# Designing a minibinder against a PIN family toxin

The surface that this binder covered was largely helical, with exposed valines and isoleucines among charged and polar residues, and a loop at one edge. It belonged to a putative PIN family toxin component of a toxin-antitoxin system from Gammaproteobacteria. All the structures and binding effects here were computed, and none was measured in a laboratory.

The target: MRRGKKYGRNSRQKTQSSPYPPATNQENPMTTPQKRLVLDTNTLISAFVNETSASASFFRQVRRTHELLASTETIEELVKTIQKNKFNKNFEGREEKRKGLVIDYTDLVTVVIITQVSTDCRDSKDNKFLSLALSGAADFIISGDKDLTVLNPYHGVRILTMREYADEVGIIL

The starting binder, 82 residues long: MKEEIKKKIDELMEKIHDSFQEYMEKLQKSPEFKEIKRLNFELRFKAHDLFTNLPENAEEELKELEKEFEKIKERIKKIASQ

The binder touched the target with its first two helices. Each variant was built on the best design so far, the current lead. To keep the chains apart, remember that the binder residues I name are numbered below 50 and the target residues above 60.

1. The first variant changed methionine 24 to asparagine and arginine 38 to valine. Met24, in helix 1, had rested on the target's Val111 and Ile113, while Arg38, in helix 2, touched Ile103 and formed a salt bridge with Asp107. With these mutations, the target was predicted to find the binder a far looser partner. The pose shifted, leaving Asn24 without a steady contact and Val38 against Arg64. Losing hydrophobic packing, the salt bridge or both probably explained it.

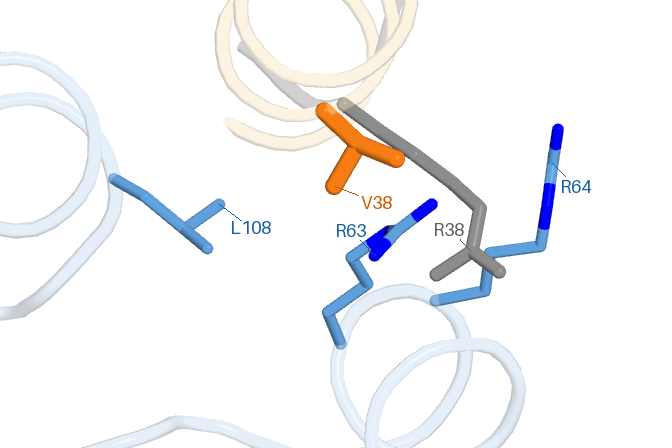
Arginine 38 to valine near Arg63, Arg64 and Leu108, with the old binder laid onto the new pose (old side chain gray, new orange, target residues blue). Each close-up shows one of several predicted models, with close polar atoms joined by dashes; the text goes by what most predictions agree on, which may be fewer bonds.

2. Next came phenylalanine 45 to lysine and aspartate 49 to glutamate, both in helix 2. Phe45 had lain against the target's Val79, Gln83, Arg98, Lys99 and Val102. Asp49 had made a backbone hydrogen bond with Gln83 and sat beside the like-charged Glu95. Modeling suggested that the pair greatly loosened binding. No reliable pose emerged, perhaps because lysine brought charge into a partly hydrophobic site bordered by positive residues.

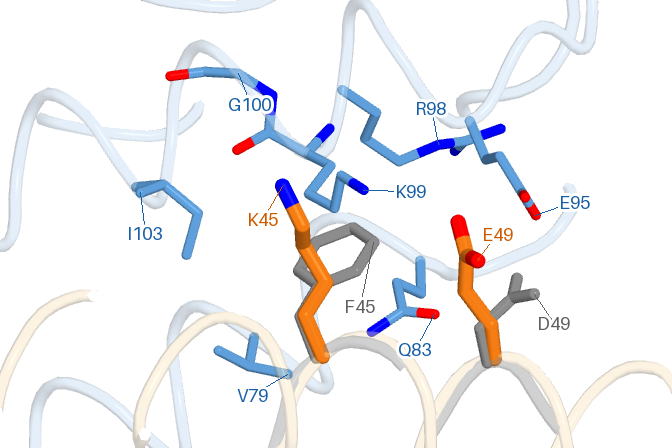
Phenylalanine 45 to lysine and aspartate 49 to glutamate, overlaid on the earlier pose near target Val79, Glu95 and Lys99.

3. This variant changed lysine 37 to isoleucine and phenylalanine 45 to tyrosine. Lys37, in helix 2, had hydrogen-bonded to the target backbone at Thr106 and Val109 and touched Val111, while Phe45 covered the Val79 site. Against the current lead, the prediction was about equivalent. Ile37 kept only Val111, and Tyr45 touched Val79, Gln83 and Lys99. A new hydrogen bond from the binder's Lys34 to the Asp107 backbone may have offset those lost.

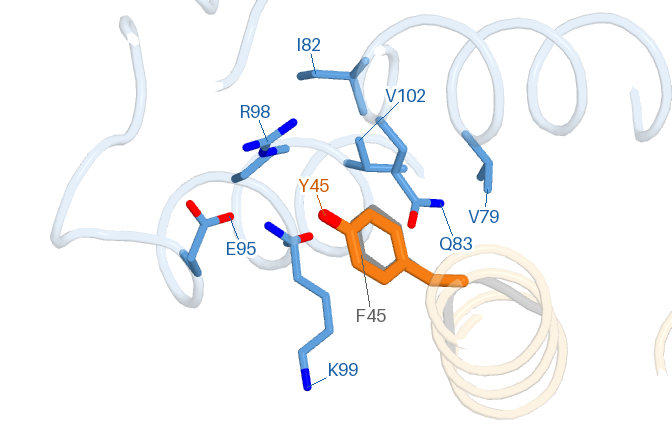
Phenylalanine 45 to tyrosine, with target Val79, Gln83 and Lys99.

4. Then came methionine 24 to isoleucine and lysine 37 to proline, at two positions that had touched the target's loop at Val111. The predicted takeaway was that binding deteriorated sharply. The binder could not be placed with confidence. Proline may have disrupted helix 2, although Ile24 could also have contributed.

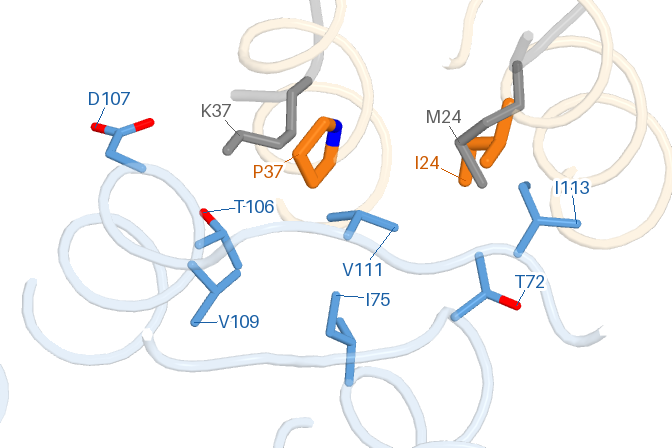
Methionine 24 to isoleucine and lysine 37 to proline, with target Thr106, Val111 and Ile113.

5. Phenylalanine 45 to arginine was paired with histidine 48 to tyrosine. Both original residues had touched the target's Val79, and His48, in helix 2, also reached Lys80. Predicted affinity fell steeply. With no dependable pose, I can only suggest that arginine was unwelcome beside Arg98 and Lys99, or that tyrosine was too bulky.

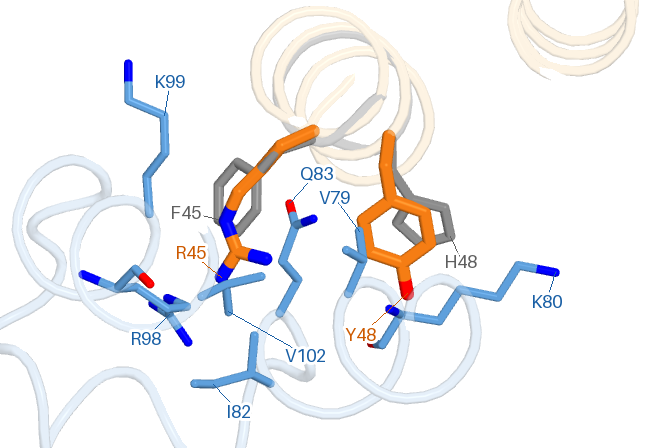
Phenylalanine 45 to arginine and histidine 48 to tyrosine, overlaid on the earlier pose near target Val79, Lys80 and Arg98.

6. Another variant changed phenylalanine 45 to methionine and aspartate 49 to asparagine, replacing the ring on the target's Val79 and the acid beside Glu95. So engineered, the binder was expected to be a much looser partner. It found no convincing pose, so no contacts explained the loss. Keeping position 45 hydrophobic while removing a charge repulsion was apparently not enough.

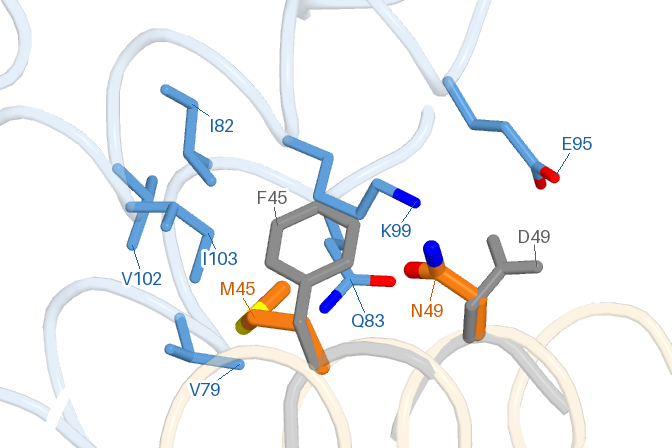
Phenylalanine 45 to methionine and aspartate 49 to asparagine, overlaid on the earlier pose near target Val79, Gln83 and Glu95.

7. Glutamate 42 to lysine came with histidine 48 to phenylalanine. Glu42, in helix 2, had leaned on the target's Ile103, and His48 on Val79 and Lys80. The model suggested far looser binding than the current lead's. The pose was uncertain, but a charge reversal near Lys99 and lost polarity at position 48 were both plausible causes.

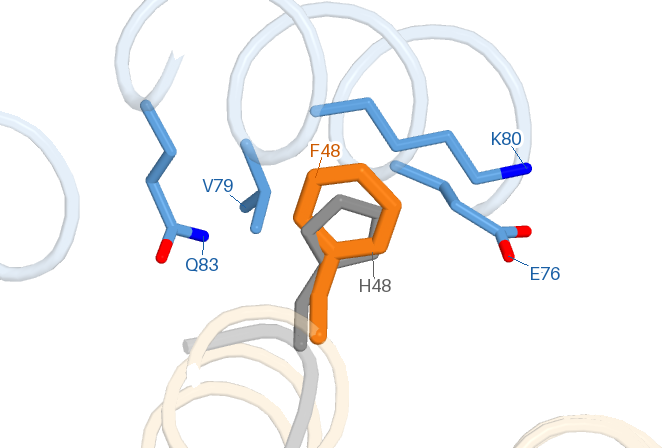
Histidine 48 to phenylalanine, with target Val79, Lys80 and Gln83.

8. Next were lysine 34 to methionine and glutamate 42 to glutamine. Lys34, in helix 2, had no lasting target contact, whereas Glu42 touched Ile103. Versus the current lead, computed binding was much weaker. Yet Gln42 still touched Ile103, and Met34 reached Asp107. The contacts did not explain this result.

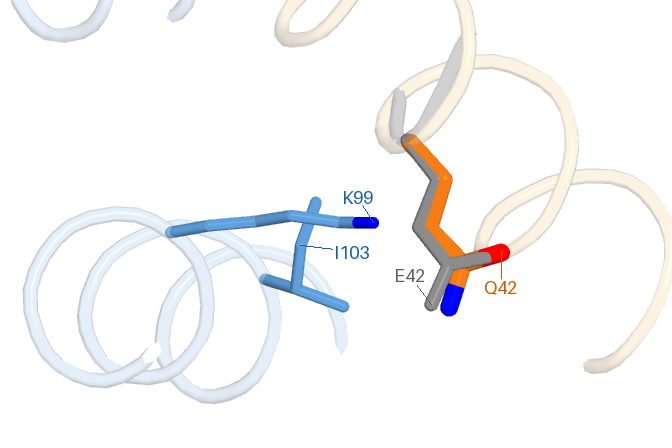
Glutamate 42 to glutamine, with target Lys99 and Ile103.

9. Glutamate 42 to tyrosine and aspartate 49 to arginine replaced the acids lying against the target's Ile103 and Glu95. Here the takeaway was a large deterioration in predicted binding. Tyr42 hydrogen-bonded to Lys99, and Arg49 turned a repulsion into a salt bridge with Glu95. Both looked attractive, so the contacts left the loss unexplained.

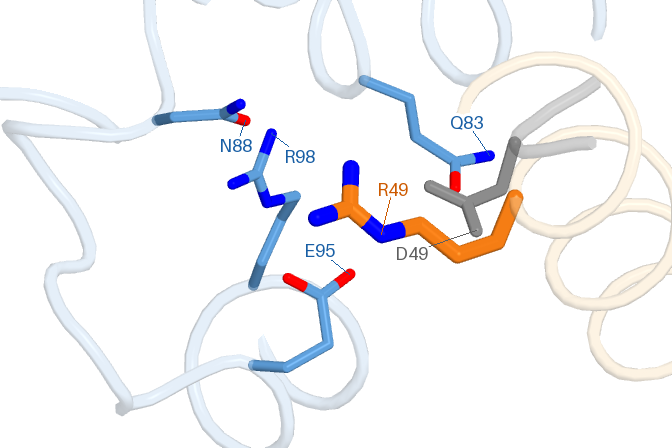
Aspartate 49 to arginine, with target Gln83, Glu95 and Arg98.

10. This variant changed phenylalanine 45 to leucine and histidine 48 to asparagine, replacing two rings that had shared the target's Val79. Predicted affinity rose, and the variant became the current lead. Leu45 nestled against Val79, Lys99, Val102 and Ile103 and made a backbone hydrogen bond with Gln83, while Asp49 lost its own. Asn48 also hydrogen-bonded to Gln83, and His17, in helix 1, gained contacts with Glu73 and Glu76. The smaller side chains may have let the helices settle better, though neither mutation could be credited alone.

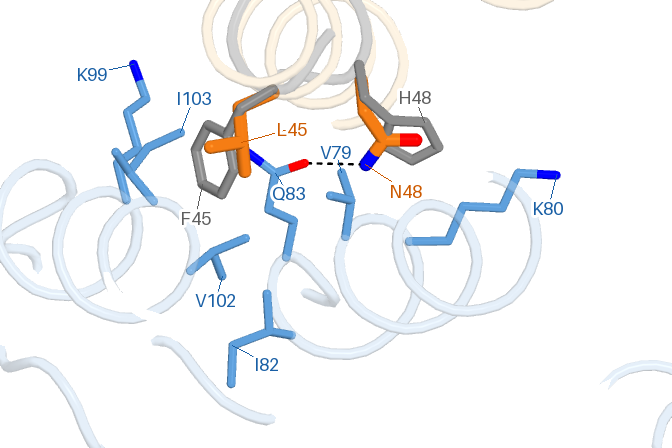
Phenylalanine 45 to leucine and histidine 48 to asparagine, with target Val79, Gln83 and Ile103.

11. Then came histidine 17 to lysine and leucine 45 to tryptophan. His17 had touched the target's Thr72 and Glu73 and hydrogen-bonded to Glu76, while Leu45 occupied the Val79 site. The target was predicted to find this binder a far looser partner. Lys17 formed a salt bridge with Glu76, and Trp45 reached Ile82 and Arg98, but the binder's Phe41 left Thr72 and Ile75. That displacement may have outweighed the gains.

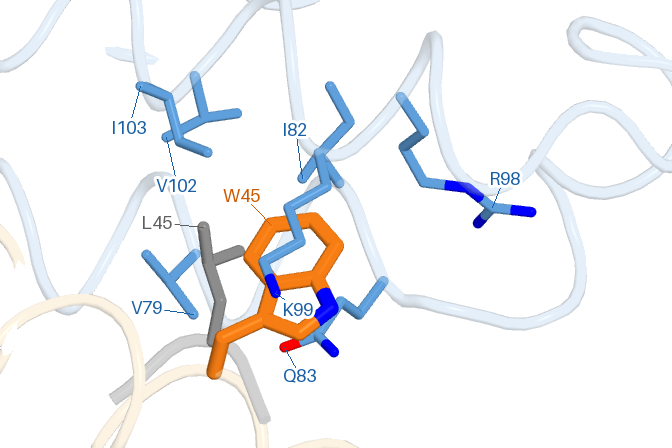
Leucine 45 to tryptophan, with target Val79, Ile82 and Arg98.

12. Serine 19 to leucine accompanied asparagine 48 to isoleucine. Ser19, in helix 1, had no stable target contact, while Asn48 touched Val79 and Lys80 and hydrogen-bonded to Gln83. The modeled complex suggested greatly loosened binding. Leu19 stayed off the interface, Ile48 could not supply the side-chain hydrogen bond, and Leu45 lost its backbone bond to Gln83. Those missing bonds were the likeliest cause.

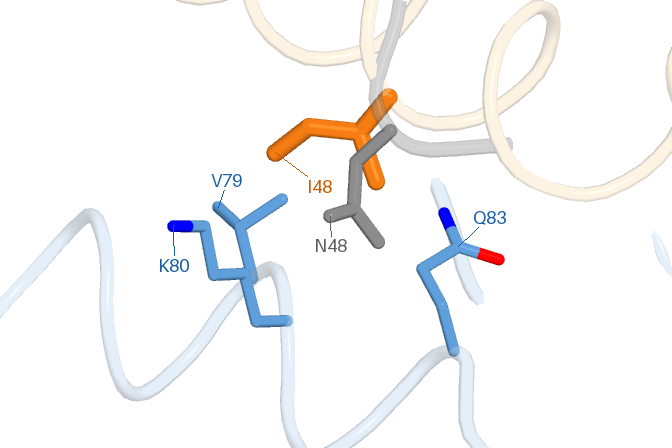
Asparagine 48 to isoleucine, with target Val79, Lys80 and Gln83.

13. Next came glutamate 25 to valine and arginine 44 to methionine. Glu25, in helix 1, had rested on the target's Ile113. Arg44, in helix 2, lay against Glu76 but close to the positive Lys80. Against the current lead, predicted binding was stronger, and both mutations were carried forward. Val25 still touched Ile113, and Met44 still touched Glu76. Valine plausibly suited its hydrophobic neighbor, and methionine removed a repulsion, but their contributions were not separated.

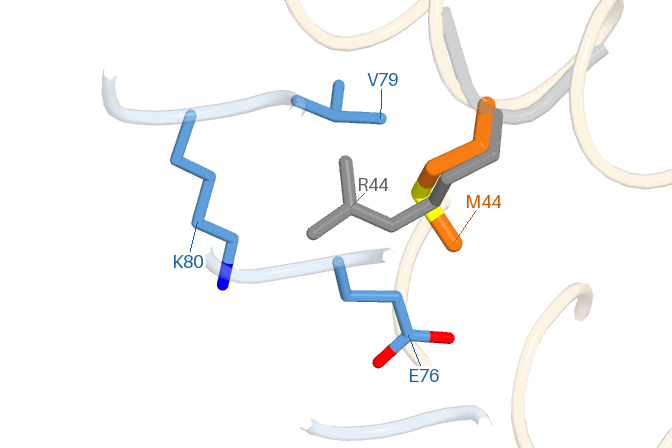
Arginine 44 to methionine, with target Glu76, Val79 and Lys80.

14. Leucine 45 to tryptophan returned, now with lysine 46 to aspartate. Leu45 had filled the Val79 site, and its neighbor Lys46 only grazed the target's Lys99. The takeaway was that predicted binding held roughly steady, so the lead stayed. Trp45 again reached Ile82 and Arg98, and Asp46 formed a salt bridge with Lys99. This time Phe41 kept its contacts, suggesting that tryptophan's fit depended on its surroundings.

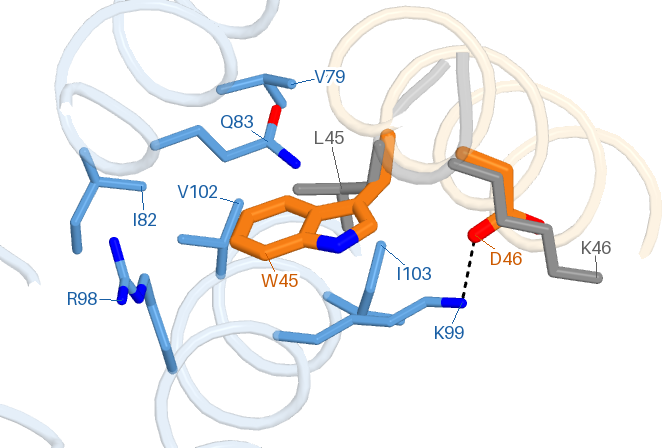
Leucine 45 to tryptophan and lysine 46 to aspartate, with target Ile82, Arg98 and Lys99.

15. This variant changed phenylalanine 41 to tyrosine and asparagine 48 to aspartate. Phe41, in helix 2, had sat against the target's Thr72, Ile75 and Thr106, while Asn48 hydrogen-bonded to Gln83. Computed affinity fell far below the current lead's. Tyr41 lost Thr72, and Asp48 lost the Gln83 bond, although Asp49 gained a salt bridge with Lys99. The added hydroxyl may have fitted poorly, or aspartate's inability to donate a hydrogen bond may have mattered.

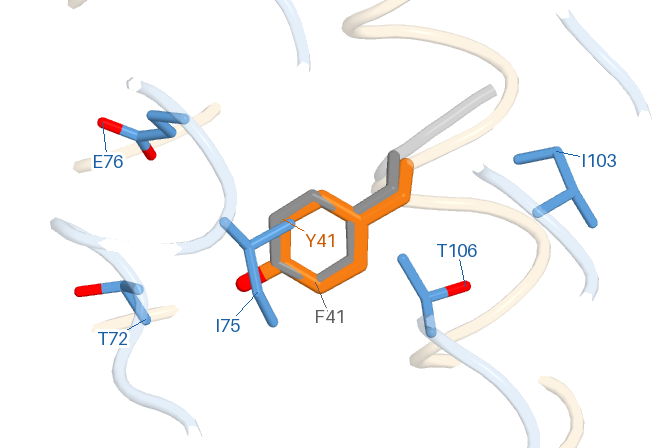
Phenylalanine 41 to tyrosine, with target Thr72, Ile75 and Thr106.

16. Histidine 17 to lysine was then combined with phenylalanine 33 to tyrosine. His17 had contacted the target's Thr72, Glu73 and Glu76, while Phe33, in helix 2, just brushed Val111. The target was expected to find this an essentially unchanged partner, and neither mutation was kept. Tyr33 remained peripheral, and Lys17 traded histidine's broader contacts for a salt bridge with Glu76, apparently an even exchange.

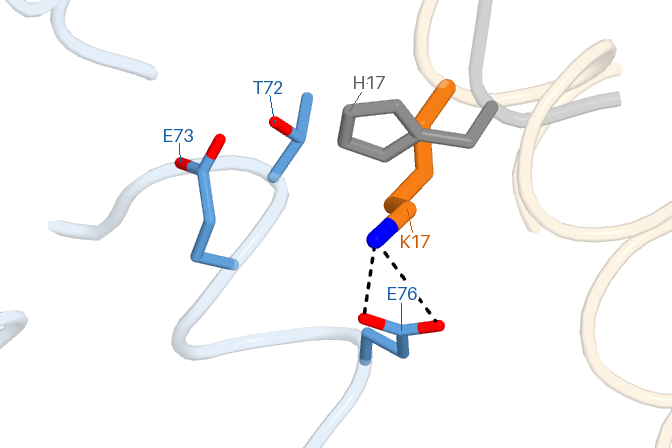
Histidine 17 to lysine, with target Thr72, Glu73 and Glu76.

17. Phenylalanine 20 to leucine came with glutamate 42 to aspartate. Phe20, in helix 1, had only skimmed the target's Thr72, and Glu42 lay on Ile103. The modeled complex pointed to much looser binding. Leu20 settled on Thr72, and Asp42 exchanged Ile103 for a salt bridge with Lys99. Meanwhile His17 lost Glu76, and the binder's Gln28 lost its hydrogen bond to the Val111 backbone, suggesting a costly shift of helix 1.

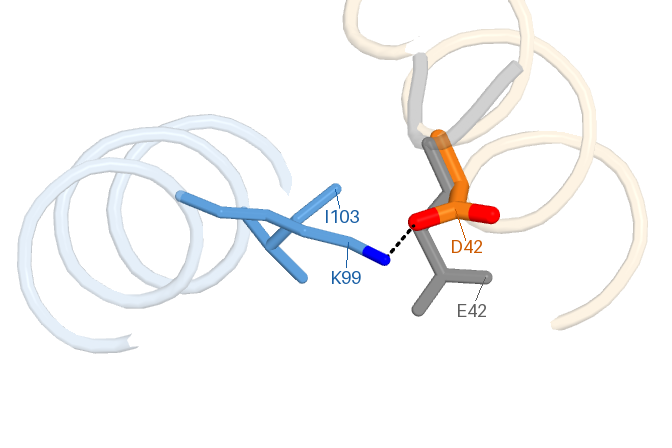
Glutamate 42 to aspartate, with target Lys99 and Ile103.

The best design was therefore variant 13, which was predicted to bind far better than the start. It carried glutamate 25 to valine, arginine 44 to methionine, phenylalanine 45 to leucine and histidine 48 to asparagine.

Its sequence: MKEEIKKKIDELMEKIHDSFQEYMVKLQKSPEFKEIKRLNFELMLKANDLFTNLPENAEEELKELEKEFEKIKERIKKIASQ

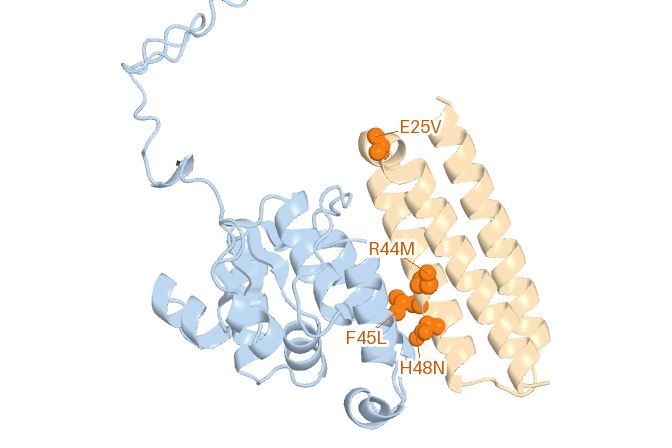
The final complex, with the target pale blue, the binder pale orange and the mutated side chains as orange spheres.

So what did this target want? Mutations always came in pairs, so each preference is an inference. On binder helix 2, the predictions favored a hydrophobic center, with Phe41 against the target's Ile75 and Leu45 against Val79, Val102 and Ile103. Beside it, they favored an uncharged Met44 near Lys80 and a small amide, Asn48, bonding to Gln83. Arg38 paired with Asp107, and Lys37 held the target backbone, though it seemed replaceable. On helix 1, they favored hydrophobic Met24 and Val25 against the target's loop, Gln28 bonding to its backbone, and a hydrogen bond donor at position 17 facing Glu76.

The predictions disfavored variants with a positive charge at binder position 45, proline at 37, tyrosine at 41, or a bulky hydrophobic or acidic residue at 48. Every variant that replaced Met24, Glu42 or Asp49 also fared far worse in the models, even when it gained a salt bridge.